A histidine on a strand of the target, a PTS EIIA type-2 domain-containing protein from Enterococcus, sits between two helices that each contribute an arginine to the binding site. The starting design is a 65-residue minibinder. Nothing here was tested at the bench, and all structures and effects on binding are computed.

Target sequence: MNDKLIQIFFDSSLTSKAEVFQLIAEQANPAKKEELYNLLQNRETVGSTLIAENIVLPHLESEAVLKSQVLFLKFRQEIDWGEQTGPVKLAIAIILKKQEEQAVKVAISQLTRTLADEEYLAELLLAEEPEAFNQLIRRKHE

Starting binder sequence: MKKKIIWHDLFKMYEEYKKQGKEEEFIKLLKEFLDKNEDINKDDALFLIGIMSFDDEKIYKKIMQ

Backbone model:
């Protein structure tokens, strides 16, 4: 429970949207991975989660989630997210536990509100070194 | 030129209204906008804006209403 709300994966070797969703589902609950993966895929059928050029915001809320998390996934190579979304370099995933504690919900709210900052999102995309990427996120949210 | 769903602009607008204490006005405008723009998933927009308002239960309830 002292574990970080924010998980950072720089230079990820993932190469497809399916692999990204498998990682997100695994992070949320390995024992319910298939169920959580299907939630992510079903959400994609209703529309794009594109928040800025090359940045997507996959998200889920489920009784199956063990612990709320926000993942920052910077990919080694662009991932084809389909015609609606296009190539993706960065995914910011929100994993939300049902009936989450208010303090955790407030922290997620504060983090999500920073995604309104164009300059921040651009800096995340432009970061080419793991230390710079980590520092951007830590300075913004910690 | 393709239309893109631009969640960033929506988040930015919410932040501007929240700083002024005008979240209720934003909610009204958002719901009217979503009614006119079928390119944006309404449930998803309200969910994401709802997450941004977790710090204010009254506003959150109005969003999810």
């Amino acid at each position: 429970m002292n574990d970080k709300l924010i998980q950072i994966f720089f230079d990820s070797s993932l190469t497809s949207k399916a692999e990204v969703f498998q990682l997100i589902a695994e992070q949320a609950n390995p024992a319910k991975k298939e169920e959580l993966y299907n939630l992510l895929q079903n959400r994609e059928t209703v529309g794009s989660t594109l928040i800025a050029e090359n940045i997507v915001l996959p998200h889920l809320e489920s009784e199956a989630v063990l612990k709320s998390q926000v993942l920052f996934l910077k990919f080694r190579q662009e991932i084809d997210w389909g015609e609606q979304t296009g190539p993706v370099k960065l995914a910011i995933a929100i994993i939300l536990k049902k009936q989450e504690e208010q303090a955790v919900k407030v922290a997620i709210s504060q983090l999500t509100r920073t995604l309104a900052d164009e300059e921040y999102l651009a800096e995340l995309l432009l970061a080419e070194e793991p230390e710079a990427f980590n520092q951007l996120i830590r300075r913004k949210h910690e | 030129m393709k239309k893109k769903i631009i969640w960033h602009d929506l988040f930015k607008m919410y932040e501007e209204y929240k700083k002024q204490g005008k979240e209720e006005e934003f909610i009204k405008l958002l719901k009217e906008f979503l009614d006119k723009n079928e390119d944006i998933n309404k449930d998803d927009a309200l969910f994401l804006i709802g997450i941004m308002s977790f710090d204010d239960e009254k506003i959150y309830k109005k969003i999810m209403q």

That histidine is His59, and the arginines are Arg43 and Arg113. The binder's first helix lies against target Ile51, Leu115, Ala116 and Arg113. Its third helix runs from target Arg43 past His59 and Leu96 to Thr112.

## Mutant 1

Trp7→Tyr/Lys18→Glu/Asn41→Tyr gives weaker predicted binding than the starting design. Binder Tyr7 still rests on target Ile51 but lacks the tryptophan's packing on Thr49 and hydrogen bond to the Ser48 backbone. Binder Glu18 turns a like-charge encounter with target Arg113 into a salt bridge, while binder Tyr41 leaves target Val46. The new ion pair apparently cannot offset the losses.

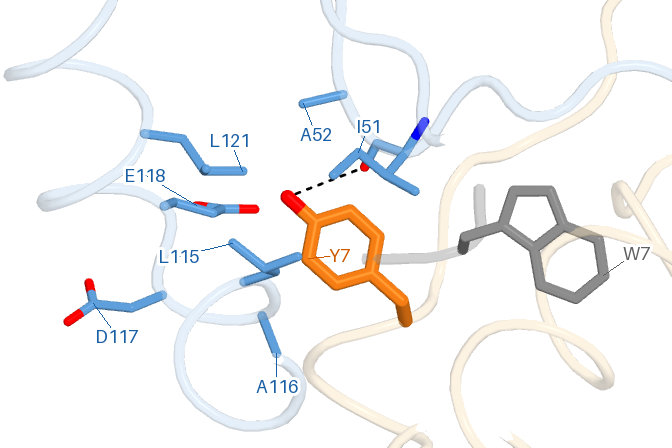
Trp7→Tyr near target Ile51, Leu115 and Ala116, with the old side chain in gray, the new one in orange and target residues in blue. Dashes in these pictures mark polar contacts in a single prediction; the discussion ignores those that don't recur across predictions.

## Mutant 2

With Trp7→Tyr/His8→Leu, predicted affinity increases over the start. Binder Tyr7 packs against target Thr49 and Ile51. Binder Leu8 gives up the histidine's hydrogen bonds to target Ala116 and Glu118, but still packs on both and on Ile51, keeping the backbone-to-backbone bond to Ile51. Leucine plausibly suits this largely nonpolar patch, although the two changes cannot be separated. Both are carried forward.

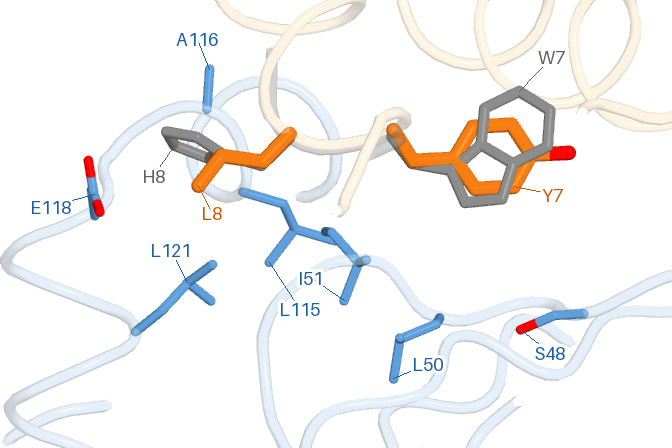
His8→Leu and Trp7→Tyr with target Ser48, Ile51, Ala116 and Glu118.

## Mutant 3

Lys3→Glu/Glu15→Gln brings a predicted loss against the best design so far. Binder position 3 has no lasting contact either way. In the first helix, binder Gln15 still packs on target Arg113, but a hydrogen bond to its backbone replaces the salt bridge. The missing charge is the likely cost, even though binder Asp55 now pairs with the arginine.

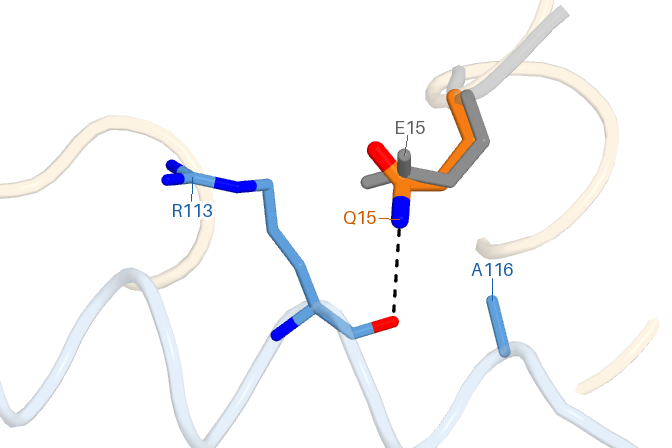
Glu15→Gln beside target Arg113 and Ala116.

## Mutant 4

The modelled interaction gets much weaker with Phe47→Ser/Ser53→Tyr. Binder Phe47, in the third helix, covers target His59, Glu61 and Leu96. Serine hydrogen-bonds to target Arg43 and His59 but no longer reaches Glu61 or Leu96, and binder Tyr53 only grazes the target. Removing the ring probably leaves the strand surface poorly covered.

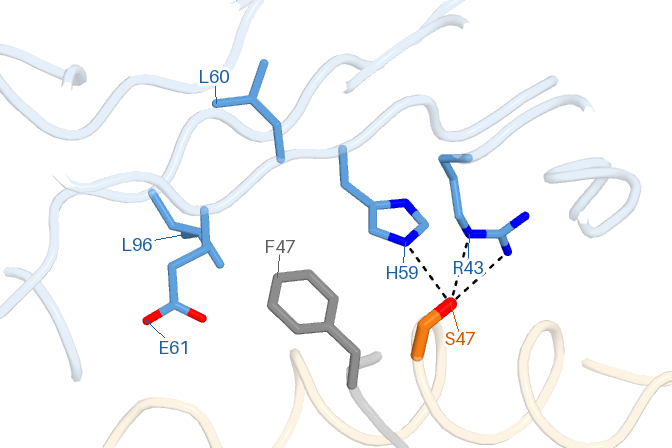
Phe47→Ser among target Arg43, His59, Glu61 and Leu96.

## Mutant 5

Lys18→Asn/Met52→Asn is far inferior by the score. The complex cannot be placed reliably, so the new contacts are unknown. Previously, binder Lys18 lay against target Arg113, and binder Met52 packed on target Thr112 and Arg113. Short, polar asparagines may be unable to replace that packing.

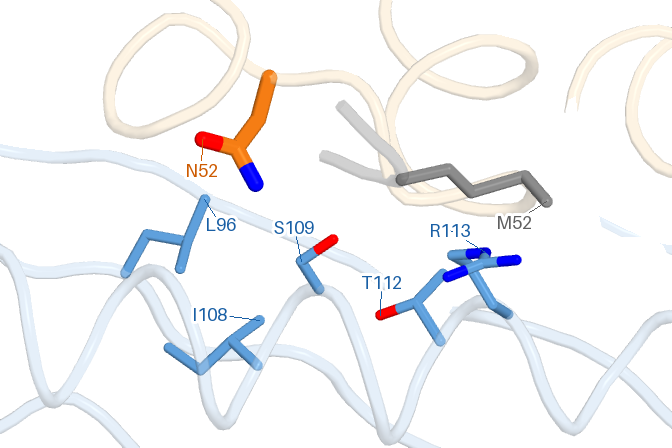
Met52→Asn laid onto the earlier pose, near target Ser109, Thr112 and Arg113.

## Mutant 6

Predicted affinity decreases sharply with Glu15→Arg/Lys36→Glu/Met64→Lys. Binder positions 36 and 64 hold no stable contact. Binder Arg15 abandons target Arg113 and hydrogen-bonds to the backbone of target Ile51, Leu115 and Ala116. The binder shifts, and its Leu8 loses target Ala116 and Glu118. Repulsion between the two arginines could explain the move.

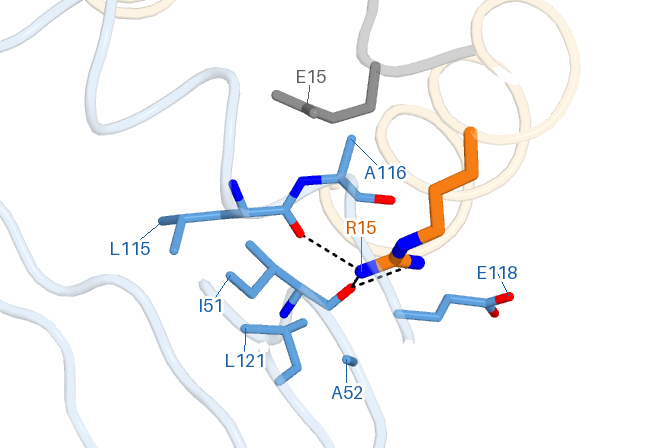
Glu15→Arg near target Ile51, Leu115, Ala116 and Glu118, with the old binder laid onto the new pose.

## Mutant 7

Ile5→Thr/Asp44→Val/Phe47→His leaves predicted binding essentially unchanged. Binder Thr5 makes lighter contact than the isoleucine did with target Ala52 and Glu53. Binder Val44 lies on target Gly47, losing the salt bridge to Arg43 and hydrogen bond to His59. Binder His47 leaves the strands to pack on and hydrogen-bond to target Arg43, which may compensate. The changes are not kept.

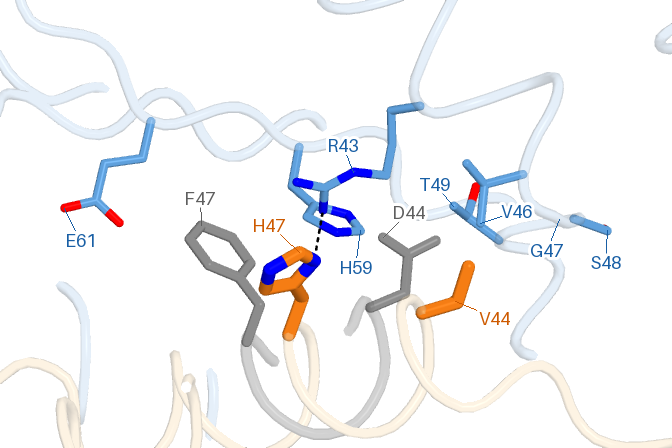
Phe47→His and Asp44→Val with target Arg43, Gly47 and His59.

## Mutant 8

A large predicted loss follows Lys18→Asp/Asn41→Lys. Binder Lys41 packs on target Val46 as the asparagine did. Binder Asp18 scarcely reaches target Arg113, and binder Glu15 stops packing on it. The lysine's long chain may matter more than its unfavorable charge. Binder Leu8 also loses its backbone bond to target Ile51.

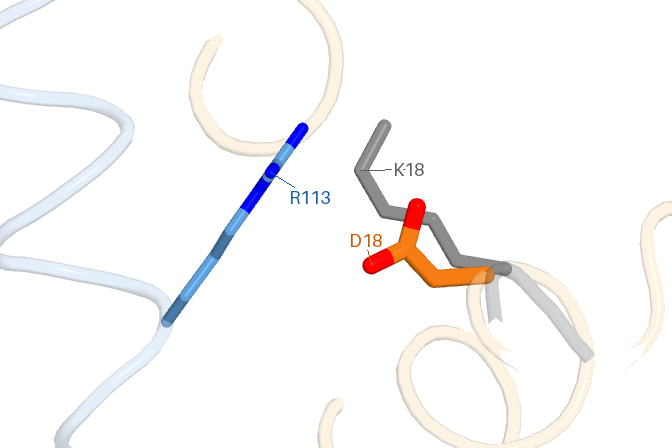
Lys18→Asp beside target Arg113.

## Mutant 9

Gly50→Ala alone makes predicted binding stronger. Neither residue has a persistent target contact, so direct packing does not explain the result. Alanine favors helices more than glycine does and may steady the binder's third helix. Just beyond it, binder Asp55 gains a hydrogen bond to target Ser109 and takes over from binder Phe54 in bonding to target Gln102. Ala50 joins Tyr7 and Leu8 in the best design so far.

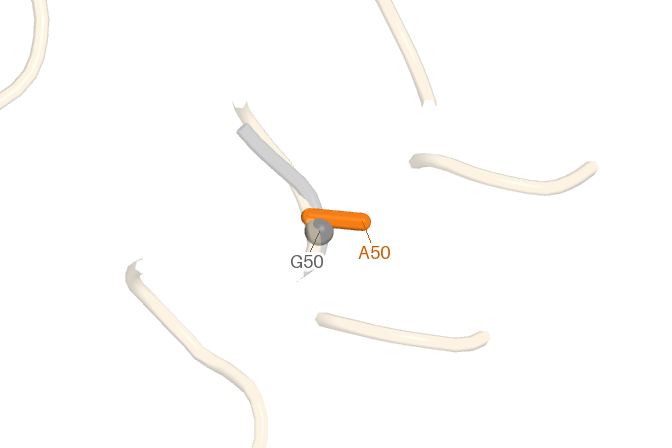
Gly50→Ala, with no target residue close enough to be drawn.

## Mutant 10

For Ile5→Met/Tyr7→Glu/Lys12→Tyr, the modelled interaction gets far weaker, and no dependable pose emerges. Binder Tyr7 had packed on target Thr49 and Ile51, while binder Lys12 had touched target Ala116 and paired with Glu118. Putting a charge against the isoleucine and removing the salt bridge could both contribute. Binder Ile5 had only brushed target Leu50.

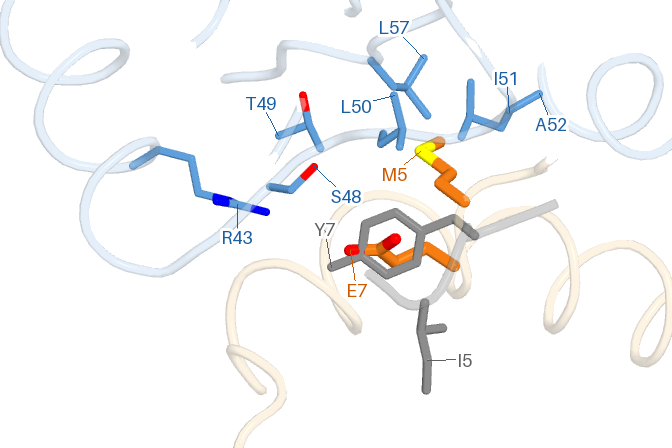
Ile5→Met and Tyr7→Glu laid onto the earlier pose, near target Thr49, Leu50 and Ile51.

## Mutant 11

Lys4→Met/Glu15→Ala causes a steep decrease in predicted affinity. Binder Met4 adds only a glancing contact with target Leu50. Binder Ala15 loses both the packing and the salt bridge with target Arg113 and hardly meets Ala116. As in mutant 3, binder Asp55 pairs with the arginine instead, apparently a poor substitute for Glu15.

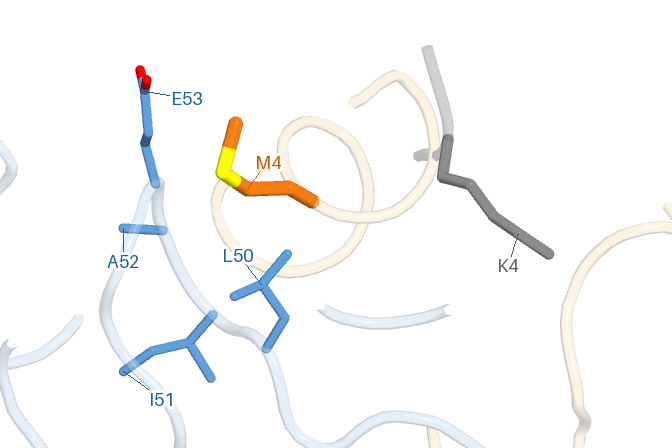
Lys4→Met near target Leu50 and Ile51, with the old binder laid onto the new pose.

## Mutant 12

Predicted binding is much weaker with Leu8→Phe/Phe11→Tyr/Asp44→Ala. The pose moves, and binder Phe8 retains only a faint contact with target Ala116. Binder Tyr11 leaves target Ile51, Leu57, Leu115 and Ala116 to hydrogen-bond to Arg113. Binder Ala44 exchanges target Arg43 and His59 for Thr49. Since mutant 7 tolerates losing Asp44, extra bulk and a hydroxyl in the nonpolar patch are the likelier causes.

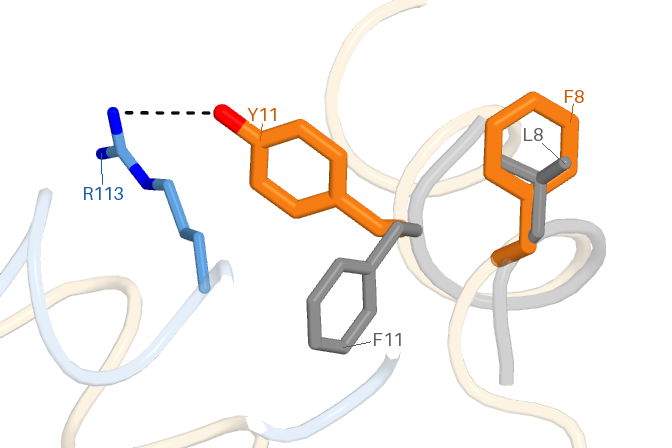
Leu8→Phe and Phe11→Tyr with target Arg113, the old binder laid onto the new pose.

## Mutant 13

Lys4→Leu/Phe11→Leu/Tyr60→Phe also produces a large predicted loss, with no trustworthy placement of the binder. Of the residues replaced, only binder Phe11 had substantial contacts, spanning target Ile51, Leu57, Leu115 and Ala116. Leucine may be too small to fill that space, although the other changes could play a part.

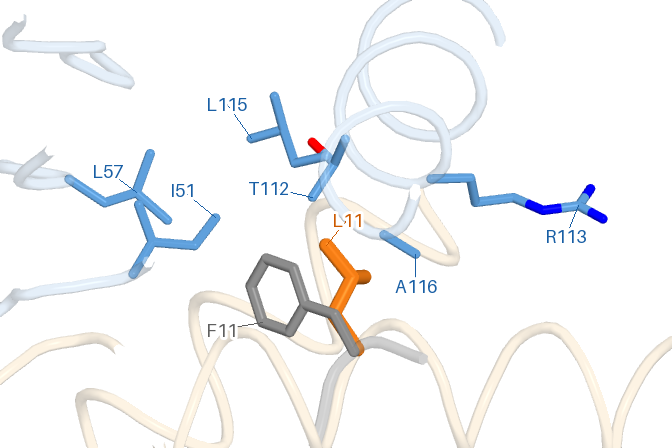
Phe11→Leu laid onto the earlier pose, among target Ile51, Leu57, Leu115 and Ala116.

## Mutant 14

Ile51→Thr/Phe54→Tyr/Lys58→Glu is superior by the score. Binder Thr51 gives up packing on target Ile94 and Leu96 but stays against Thr112 and now hydrogen-bonds to it. In the following loop, binder Tyr54 keeps the ring's contacts with target Leu96, Lys105 and Ile108 and adds a hydrogen bond to the Lys97 backbone. Binder position 58 remains without a regular partner. The new hydroxyls plausibly help by finding polar partners, though neither is tested alone. All three changes are carried forward.

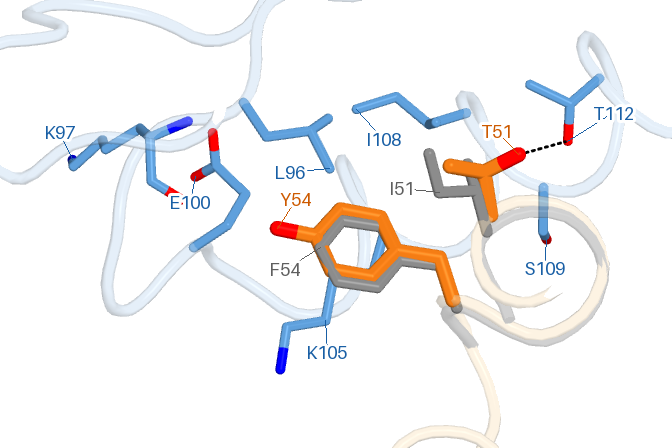
Phe54→Tyr and Ile51→Thr with target Leu96, Lys97, Lys105, Ile108 and Thr112.

## Mutant 15

Predicted affinity decreases with Ile5→Met/Leu48→Ile. Binder Ile48 contacts target Leu57 and His59 just as the leucine did. Binder Ile5 had packed on the target loop at Leu50, Ala52 and Glu53, whereas methionine merely skims Ser48 and Leu50. Looser loop packing may be responsible, or isoleucine may sit less well in the third helix.

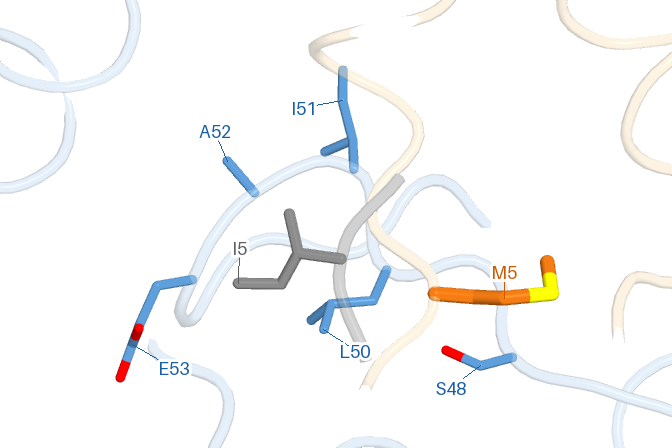
Ile5→Met beside target Ser48, Leu50, Ala52 and Glu53.

## Mutant 16

With Leu8→Asn alone, the modelled interaction gets markedly weaker. Binder Asn8 keeps the backbone bond to target Ile51 and adds hydrogen bonds to the backbone of Leu115 and Ala116. However, it loses the packing on target Ile51, Ala116 and Glu118, and binder Ile5 detaches from the target loop. Nonpolar packing seems to be worth more here than extra hydrogen bonds.

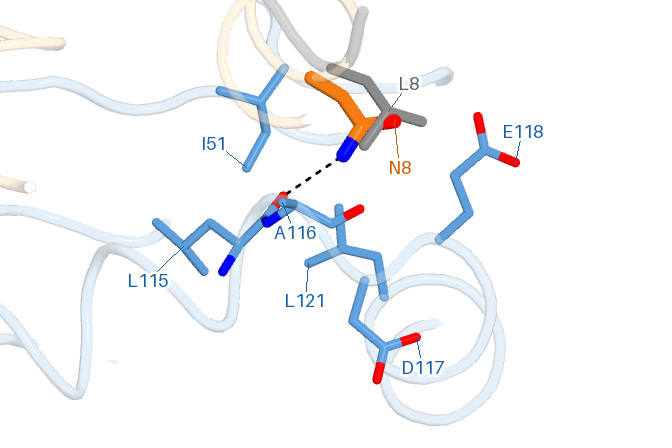
Leu8→Asn among target Ile51, Leu115, Ala116 and Glu118.

## Mutant 17

Lys2→His/Asn41→Glu/Tyr60→His results in far weaker predicted binding. Binder Glu41 still packs on target Val46. The histidines lose only marginal contacts, with target Gln84 for position 2 and target Glu61 and Leu96 for position 60. Binder Met52 also loses its backbone bond to target Thr112, but these small differences do not account for so large a drop.

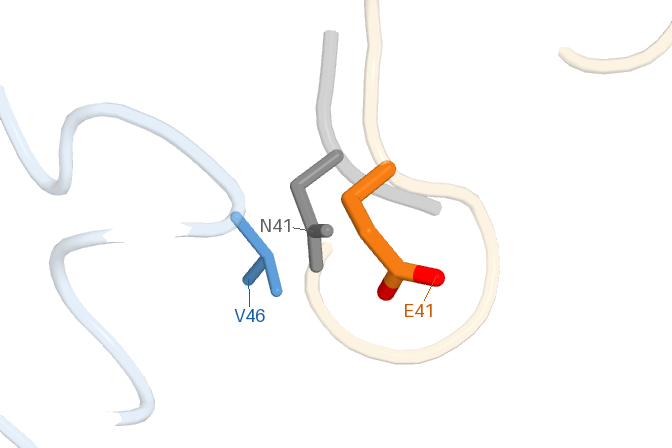
Asn41→Glu beside target Val46.

## The resulting design

Mutant 14 is the best design overall, with a confidently modelled interface and much stronger predicted binding than the start. It carries Trp7→Tyr/His8→Leu/Gly50→Ala/Ile51→Thr/Phe54→Tyr/Lys58→Glu.

Final binder sequence: MKKKIIYLDLFKMYEEYKKQGKEEEFIKLLKEFLDKNEDINKDDALFLIATMSYDDEEIYKKIMQ

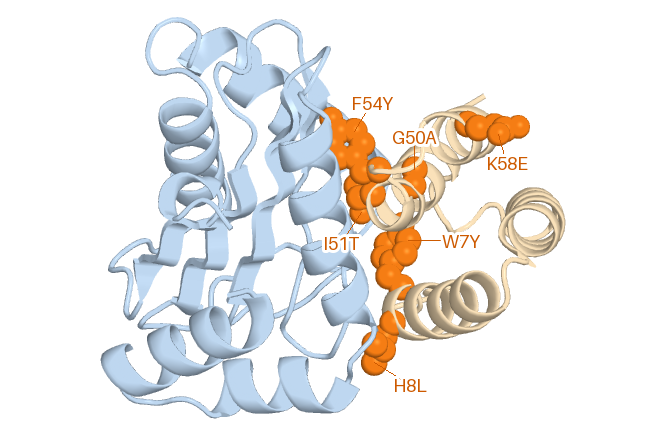
The final complex, with the target in pale blue, the binder in pale orange and side chains that differ from the start as orange spheres.

## What the target wants

The predictions favor nonpolar cover for target Ile51, Leu115 and Ala116, supplied by binder Leu8 and Phe11 with Tyr7 alongside. Target Arg113 is best served by glutamate at binder position 15, flanked by the long chains of Lys18 and Met52. Binder Lys12 complements target Glu118.

In the binder's third helix, the predictions favor a ring at position 47 and alanine over glycine at 50. Binder Asp44 pairs with target Arg43 but appears replaceable when His47 engages that arginine. Hydroxyls at binder positions 51 and 54 appear to suit target Thr112 and the Lys97 backbone.

Changes to avoid, on these predictions, are a small polar or bulky aromatic residue at binder position 8, replacement of Phe11, loss of the negative charge at 15, and short polar residues at 18, 47 or 52. Only Gly50→Ala and Leu8→Asn are tested singly, so the other preferences remain inferences from combined changes.